# Substitutions in a minibinder against a DUF1801 protein

The target is a DUF1801 domain-containing protein from Bacteroidota.

Target sequence: MKQVDAYFQQLTEPNKSCLLALQSIILQQDPDVTAEWKYAMPMYCYKGKMFCFIRVDSKSQLPYIGMVEGKRLNYPGLEQGDRARMKIMTFDPGADLPADVLHEMLNEALDFYRKGIIKIEKEKLNQHTRRAGKR

Starting binder: MSEKFSPELPTAEQKKRVLEVVKKGKTPEEKSEILEEFFKKNGPPPNPVEVLDAVMDQLEKEENQ

Computed backbone of the complex, before any changes:
């Protein structure tokens, strides 16, 4: 069982269903997006390069999505705070996710990687190609 | 356990401690490995996004030098 799956299994509702829905939305954006376990959290990578992550915040107990290149993005509820680059969007787990906003935001973020604005190292590209064929 | 952060530790102190740990690495790849091992051994810090952000920002600045 993947460590990402184990993370979801330990969650209680409504956070569990919320994060599973977020994962589904993220994975829908592109067949080259993979779910990884990095830094003790579900990390989503495009061709091996990290682009977003999800967690339940330990203090607020609310689910959120974090955008690695958040400073390049401007969306309602996506907040930079004291961060230099990353932004987070926090959700009410009892409410419907803003799926249209999420699809738009995630697709824009992936374009930074698709178009080469965010460079993917050759070693990661080679590793991703092998993993994608097996996953 | 042994080196876990107090839940009340200010974010600035969390960043400072982790940035000192990753300095042991000589390359961005080594620093990333050290950071991953730190999270694995100690669990995530109370403010993991802010810590990750600070490390990734530092790695980018070092690559541009």
């Amino acid at each position: 069982m993947k460590q990402v799956d184990a993370y979801f299994q330990q969650l209680t509702e409504p956070n569990k269903s919320c994060l599973l829905a977020l994962q589904s939305i993220i994975l829908q954006q592109d067949p080259d997006v993979t779910a990884e376990w990095k830094y003790a959290m579900p990390m989503y990578c495009y061709k091996g390069k990290m682009f977003c992550f999800i967690r339940v915040d330990s203090k607020s107990q609310l689910p959120y999505i974090g955008m690695v290149e958040g400073k390049r993005l401007n969306y309602p509820g996506l907040e930079q705070g004291d961060r230099a680059r990353m932004k987070i969007m926090t959700f009410d787990p009892g409410a419907d996710l803003p799926a249209d906003v999420l699809h738009e935001m995630l697709n824009e973020a992936l374009d930074f990687y698709r178009k080469g604005i965010i460079k993917i190292e050759k070693e990661k590209l080679n590793q991703h190609t092998r993993r994608a064929g097996k996953r | 356990m042994s080196e876990k952060f107090s839940p009340e530790l200010p974010t600035a102190e969390q960043k400072k401690r982790v940035l000192e740990v990753v300095k042991k690495g000589k390359t961005p790849e080594e620093k990333s490995e050290i950071l991953e091992e730190f999270f694995k051994k100690n669990g995530p810090p109370p403010n993991p996004v802010e810590v990750l952000d600070a490390v990734m920002d530092q790695l980018e600045k070092e690559e541009n030098q």

All structures and outcomes here come from computational predictions assessed at the interface, not from measurements.

## K15R, F39W and L52V

In the starting binder, our first parent, K15 grazes target D82, F39 rests on target Y39, and L52 contacts target Y39, M41 and M86. The variant is a far poorer predicted binder. W39 additionally reaches target A40 and V52 keeps its partners, but binder E36 and M56 lose packing against target Y39. Resizing side chains around this tyrosine probably disturbs their neighbors.

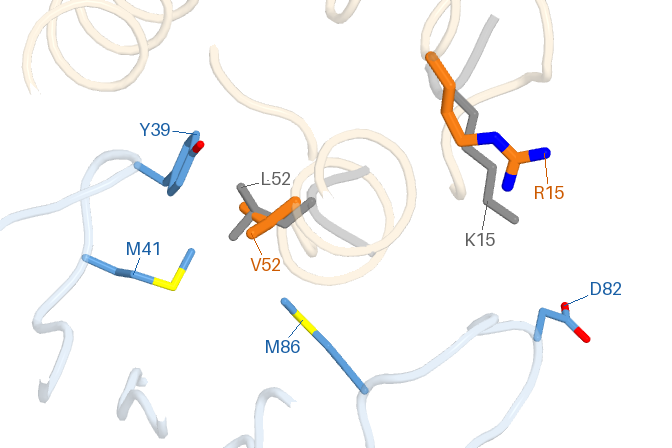
L52V and K15R (old side chains gray, new orange) with target Y39, M41, D82 and M86 (blue). Throughout, dashed lines are the polar contacts of just the one model drawn; some don't hold up in repeat predictions, and the text doesn't count them.

## E36Q, F39L and L52F

Binder E36, in helix 2, lies against target K38 and Y39 and hydrogen-bonds to the tyrosine's backbone; F39 and L52 also touch that tyrosine. The calculation strongly disfavors this combination. Q36 loses the hydrogen bond and F52 loses target M86, suggesting a looser fit along both helices 2 and 3.

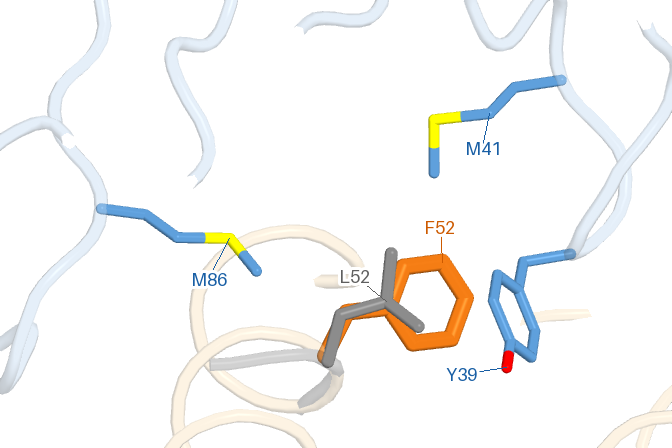
L52F with target Y39, M41 and M86.

## E36D and P44L

Binder E36 holds the backbone of target Y39, while loop residue P44 touches only target A40. This pair is predicted to be advantageous, and the variant becomes the parent. D36 keeps the hydrogen bond, and L44 extends to target M41 and R55. Binder S32 gains hydrogen bonds to target K38 and Y39, and binder E29 a salt bridge to target K124. Leucine may fill space that proline cannot reach, while the shorter aspartate may let helix 2 settle closer.

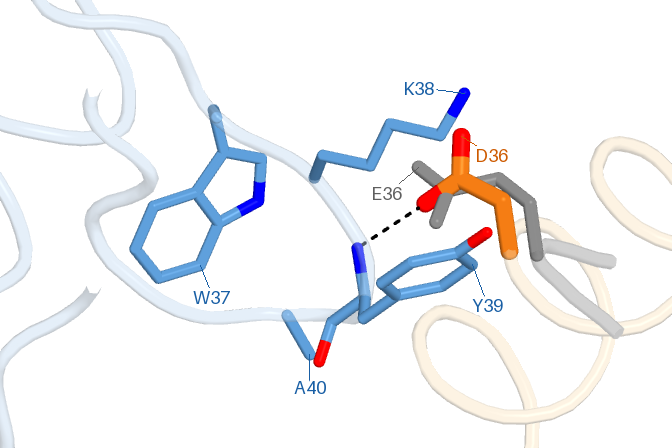
E36D with target W37, K38, Y39 and A40.

## V21L and F39I

Binder V21, in helix 1, has no lasting target contact, whereas F39 meets target Y39. The substitutions are predicted to be tolerated, without gain, so the parent stays. I39 still touches the tyrosine, suggesting that an aromatic ring is unnecessary. A new salt bridge from binder D57 to target R85 may offset the contacts lost from binder E29 and K40 to target K124 and W37.

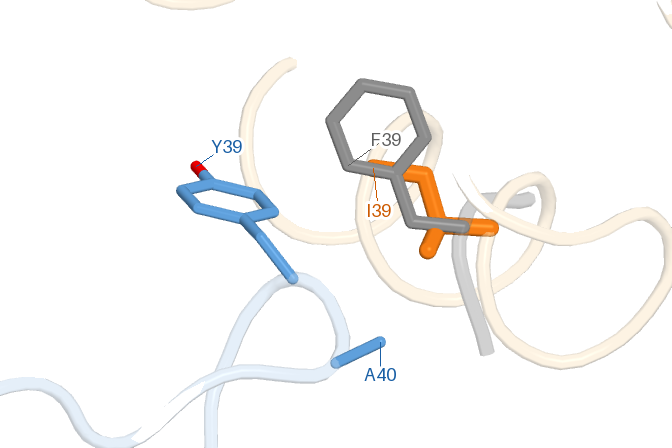
F39I beside target Y39 and A40.

## S32G and E63L

Binder S32 hydrogen-bonds to target K38 and Y39, and E63 sits near the similarly charged target E121. Predicted affinity is much lower. L63 finds no stable partner, and G32 loses both hydrogen bonds. Glycine lacks a hydroxyl and tends to destabilize helices, which could outweigh any relief from charge repulsion.

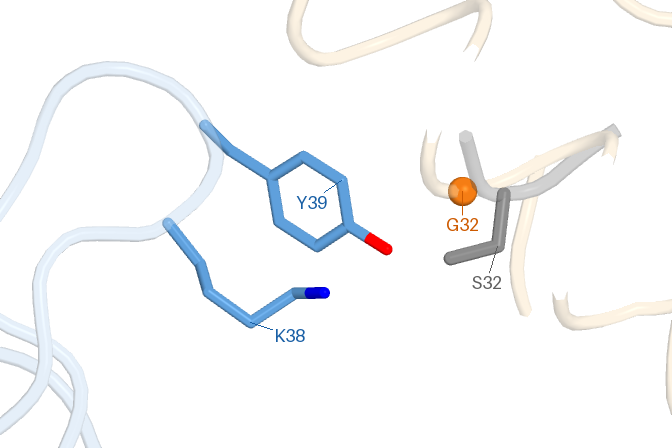
S32G beside target K38 and Y39.

## D36N and D53Y

Both binder aspartates hydrogen-bond to target backbone: D36 at Y39, and D53, in helix 3, at A84, R85 and M86. The changes are predicted to be severely damaging, and the binder cannot be placed reliably. A bulky tyrosine probably cannot replace a compact carboxylate in gripping this loop, though D36N may also contribute.

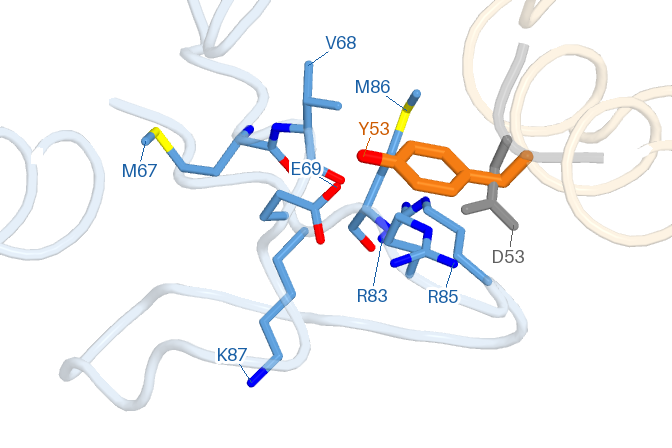
D53Y, laid onto the parent's pose, near target R83, R85 and M86.

## L44A and V49P

Binder L44 contacts target A40, M41 and R55, while V49 nestles among target F53, Y64, M86 and I88. This variant is heavily disfavored by the calculation. A44 only skims the target, and P49 loses target M86. Reduced hydrophobic contact at both sites is a likely cause.

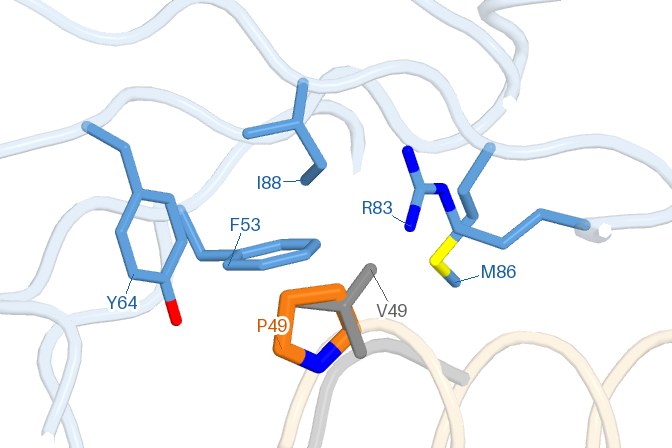
V49P among target F53, Y64, M86 and I88.

## E29W, E50D and L52K

Binder E29 and E50 form salt bridges with target K124 and R83, respectively, and L52 lies against target Y39 and M86. The result is a much poorer predicted binder, with no dependable binding geometry. Placing lysine's charge in a hydrophobic patch is a plausible cause, although both salt bridges are also at risk.

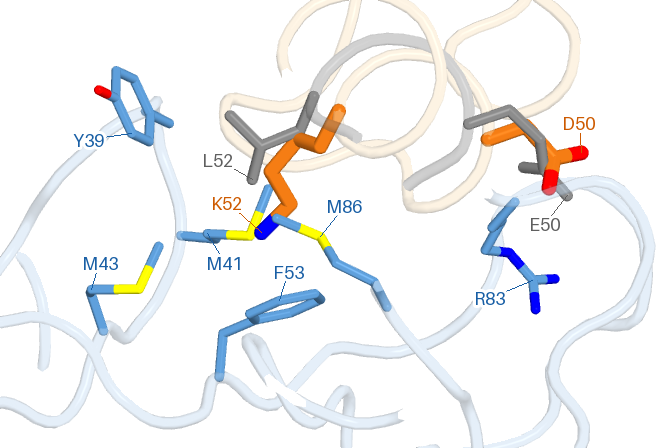
L52K and E50D, laid onto the parent's pose, with target Y39, M41, R83 and M86.

## F39I, N47S and M56Q

Binder F39 touches target Y39, N47 brushes target K59, and M56 contacts target Y39 and M86. Predicted affinity is higher, and all three substitutions enter the parent. I39 retains the tyrosine, S47 has no persistent partner, and Q56 lies against target V68 and M86. Binder D57 and E60 gain salt bridges to target R85 and K49, although E60 also nears the negative target E69, and contacts with target K124 and W37 disappear. Since F39I brings no gain alongside V21L, the other substitutions may matter more; glutamine might suit this boundary between nonpolar and charged surface.

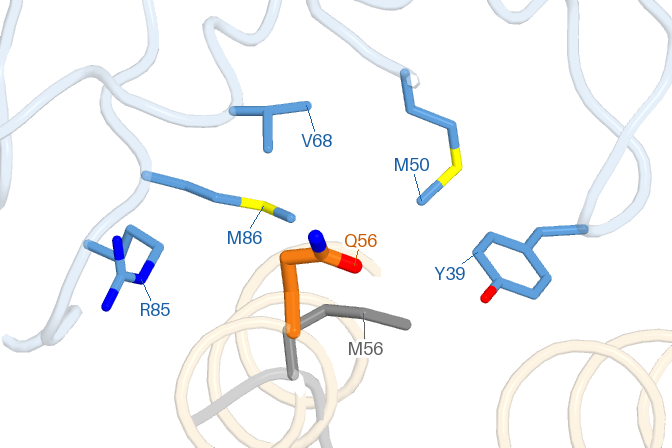
M56Q with target Y39, V68, R85 and M86.

## E29H, L35I and L44D

Binder E29 now lies against target E121, L35 against target Y39, and L44 against target M41 and R55. The calculation sharply disfavors the variant and yields no trustworthy placement. Even with an arginine nearby, aspartate probably cannot replace leucine's nonpolar contact, though its effect is not isolated.

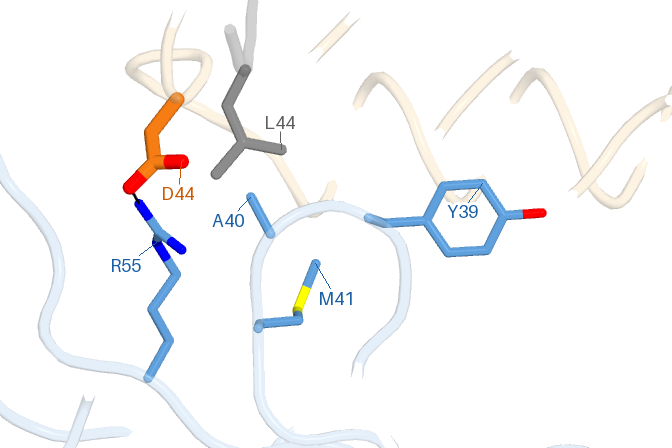
L44D near target A40, M41 and R55.

## E29K and E63L

Binder E29 and E63 both put negative charge beside target E121, and E63 also forms a salt bridge with target K49. The calculation favors this variant, which becomes the parent. K29 rests against target E123 and L63 against target E121. Removing repulsion from this acidic patch seems worth the lost salt bridge. Because E63L appears here too, S32G is the likelier cause of the earlier drop.

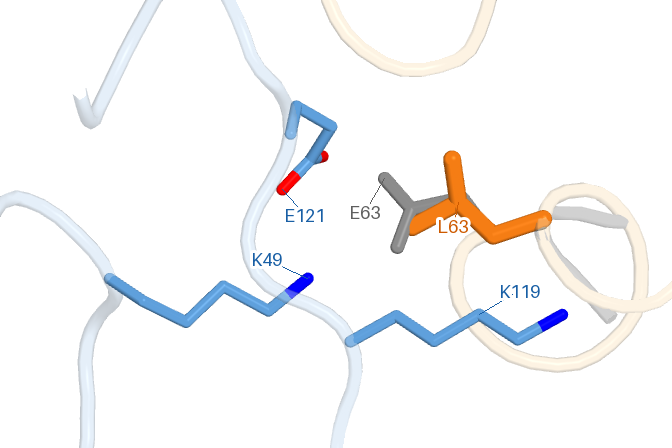
E63L with target K49, K119 and E121.

## D53L and N64D

Binder D53 hydrogen-bonds to the backbone of target A84, R85 and M86, while N64 only grazes target K119. Predicted affinity is far lower, and the binder's position is uncertain. Leucine's side chain cannot accept hydrogen bonds, which probably explains the loss.

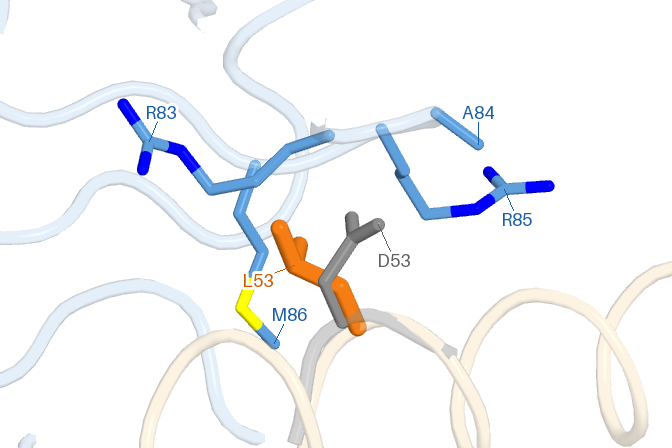
D53L, laid onto the parent's pose, beside target R83, A84, R85 and M86.

## K15D and D53E

Binder K15 lightly touches target D82, on the loop that D53 grips. This pair is predicted to be highly damaging, and no reliable complex emerges. Glutamate preserves the charge at position 53 but may be too long for the backbone hydrogen bonds. D15 could also repel target D82.

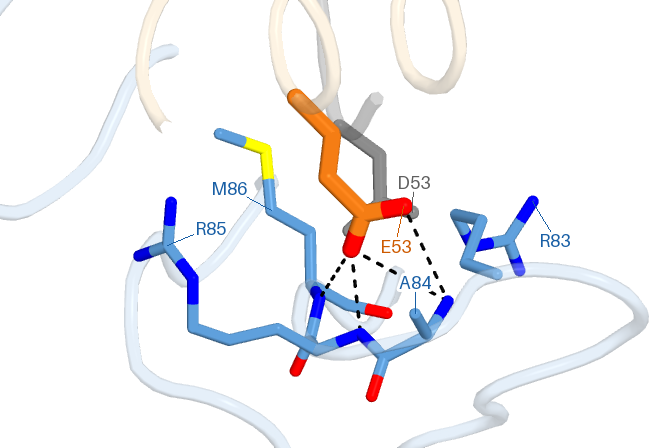
D53E beside target R83, A84, R85 and M86.

## L35F, I39L and E50H

Binder L35 and I39 both contact target Y39, and E50 pairs with target R83. The variant is a far poorer predicted binder, too uncertain in placement for contacts to explain why. Crowding at the tyrosine and loss of the salt bridge are both possible.

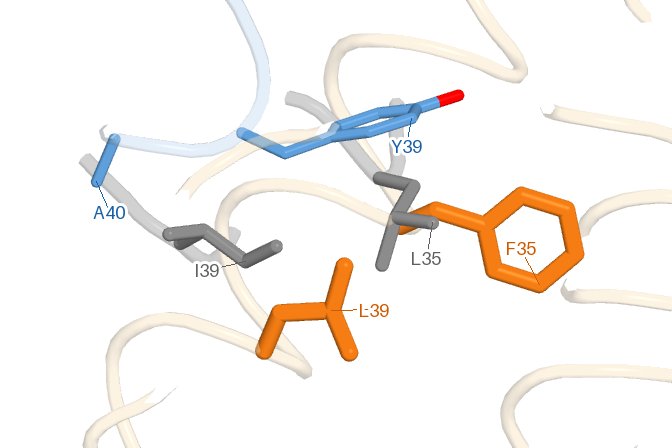
I39L and L35F, laid onto the parent's pose, with target Y39 and A40.

## S32V and N64S

Binder S32 supplies hydrogen bonds to target K38 and Y39, and N64 skims target K119. The calculation strongly disfavors these substitutions. V32 touches the tyrosine but makes neither bond, and the binder shifts, separating K29 and L63 from target E123 and E121. As with glycine, the missing hydroxyl seems to matter.

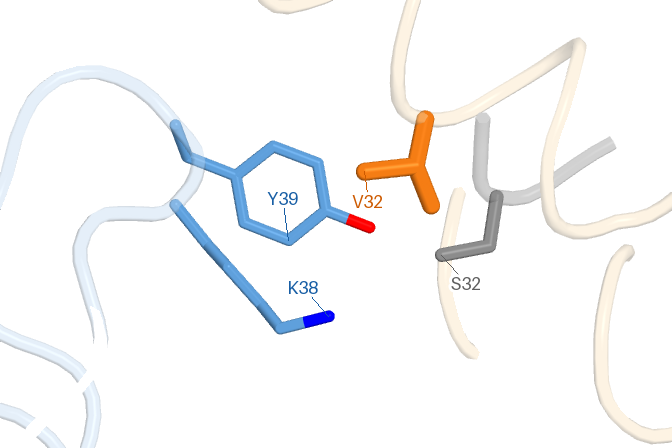
S32V beside target K38 and Y39.

## V49L and L63N

Binder V49 sits among target F53, Y64, R83 and I88, and L63 meets target E121. Predicted affinity is much lower, with no well-defined binding mode. Leucine may overfill a site suited to valine, although L63N could share the blame.

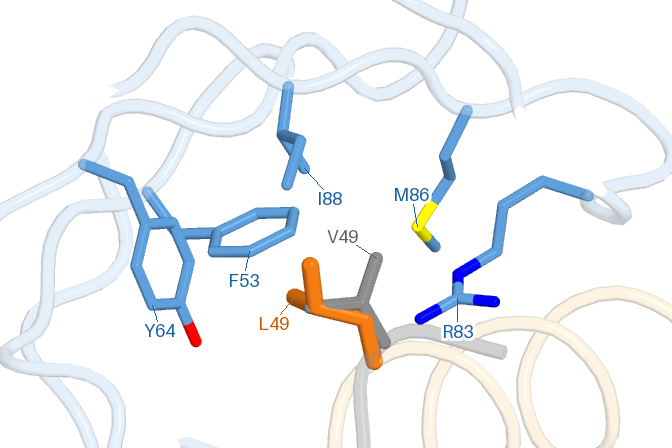
V49L among target F53, Y64, R83 and I88.

## L44S and N64A

Binder L44 covers target M41 and R55, whereas N64 has only marginal contact with target K119. The pair is predicted to be very damaging, leaving the binder's placement unresolved. Like alanine and aspartate, serine probably offers too little nonpolar surface at position 44.

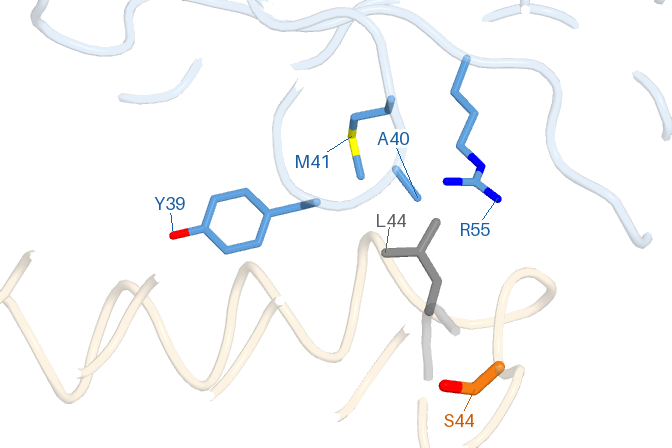
L44S near target A40, M41 and R55.

## The resulting design

The best design carries E29K, E36D, F39I, P44L, N47S, M56Q and E63L. It is a far better predicted binder than the start, with a confidently modelled interface.

Final binder: MSEKFSPELPTAEQKKRVLEVVKKGKTPKEKSEILDEFIKKNGLPPSPVEVLDAVQDQLEKELNQ

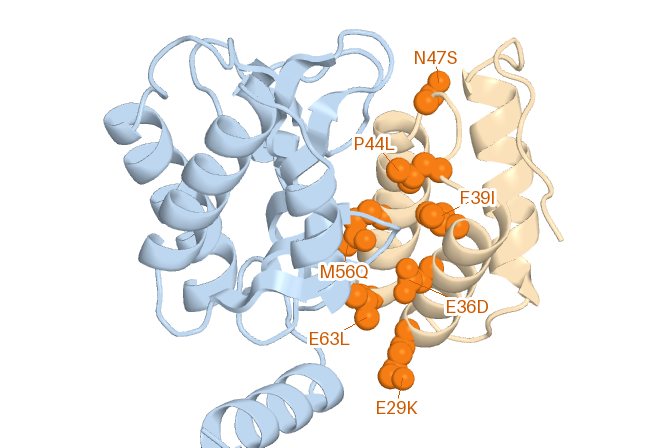
The final complex, with the target pale blue, the binder pale orange and the side chains that differ from the start as orange spheres.

## What the predictions favor

Every variant combines substitutions, so preferences at single positions are inferences. Around target Y39, the predictions favor aliphatic side chains at binder L35, I39 and L52, with short hydrogen-bonding residues at S32 and D36. They also favor leucine at binder position 44, against target M41 and R55, and a compact valine at 49, against target F53, Y64 and I88.

Along helix 3, the favored design keeps aspartate at 53 to grip the backbone of target A84 to M86, and places glutamine at 56. Its acidic E50, D57 and E60 pair with target R83, R85 and K49. Near target E121 and E123, lysine at binder position 29 and leucine at 63 are preferred to glutamates.

The predictions argue against replacing binder S32 or D53, shrinking L44, exchanging V49 for proline or leucine, and resizing or charging L52.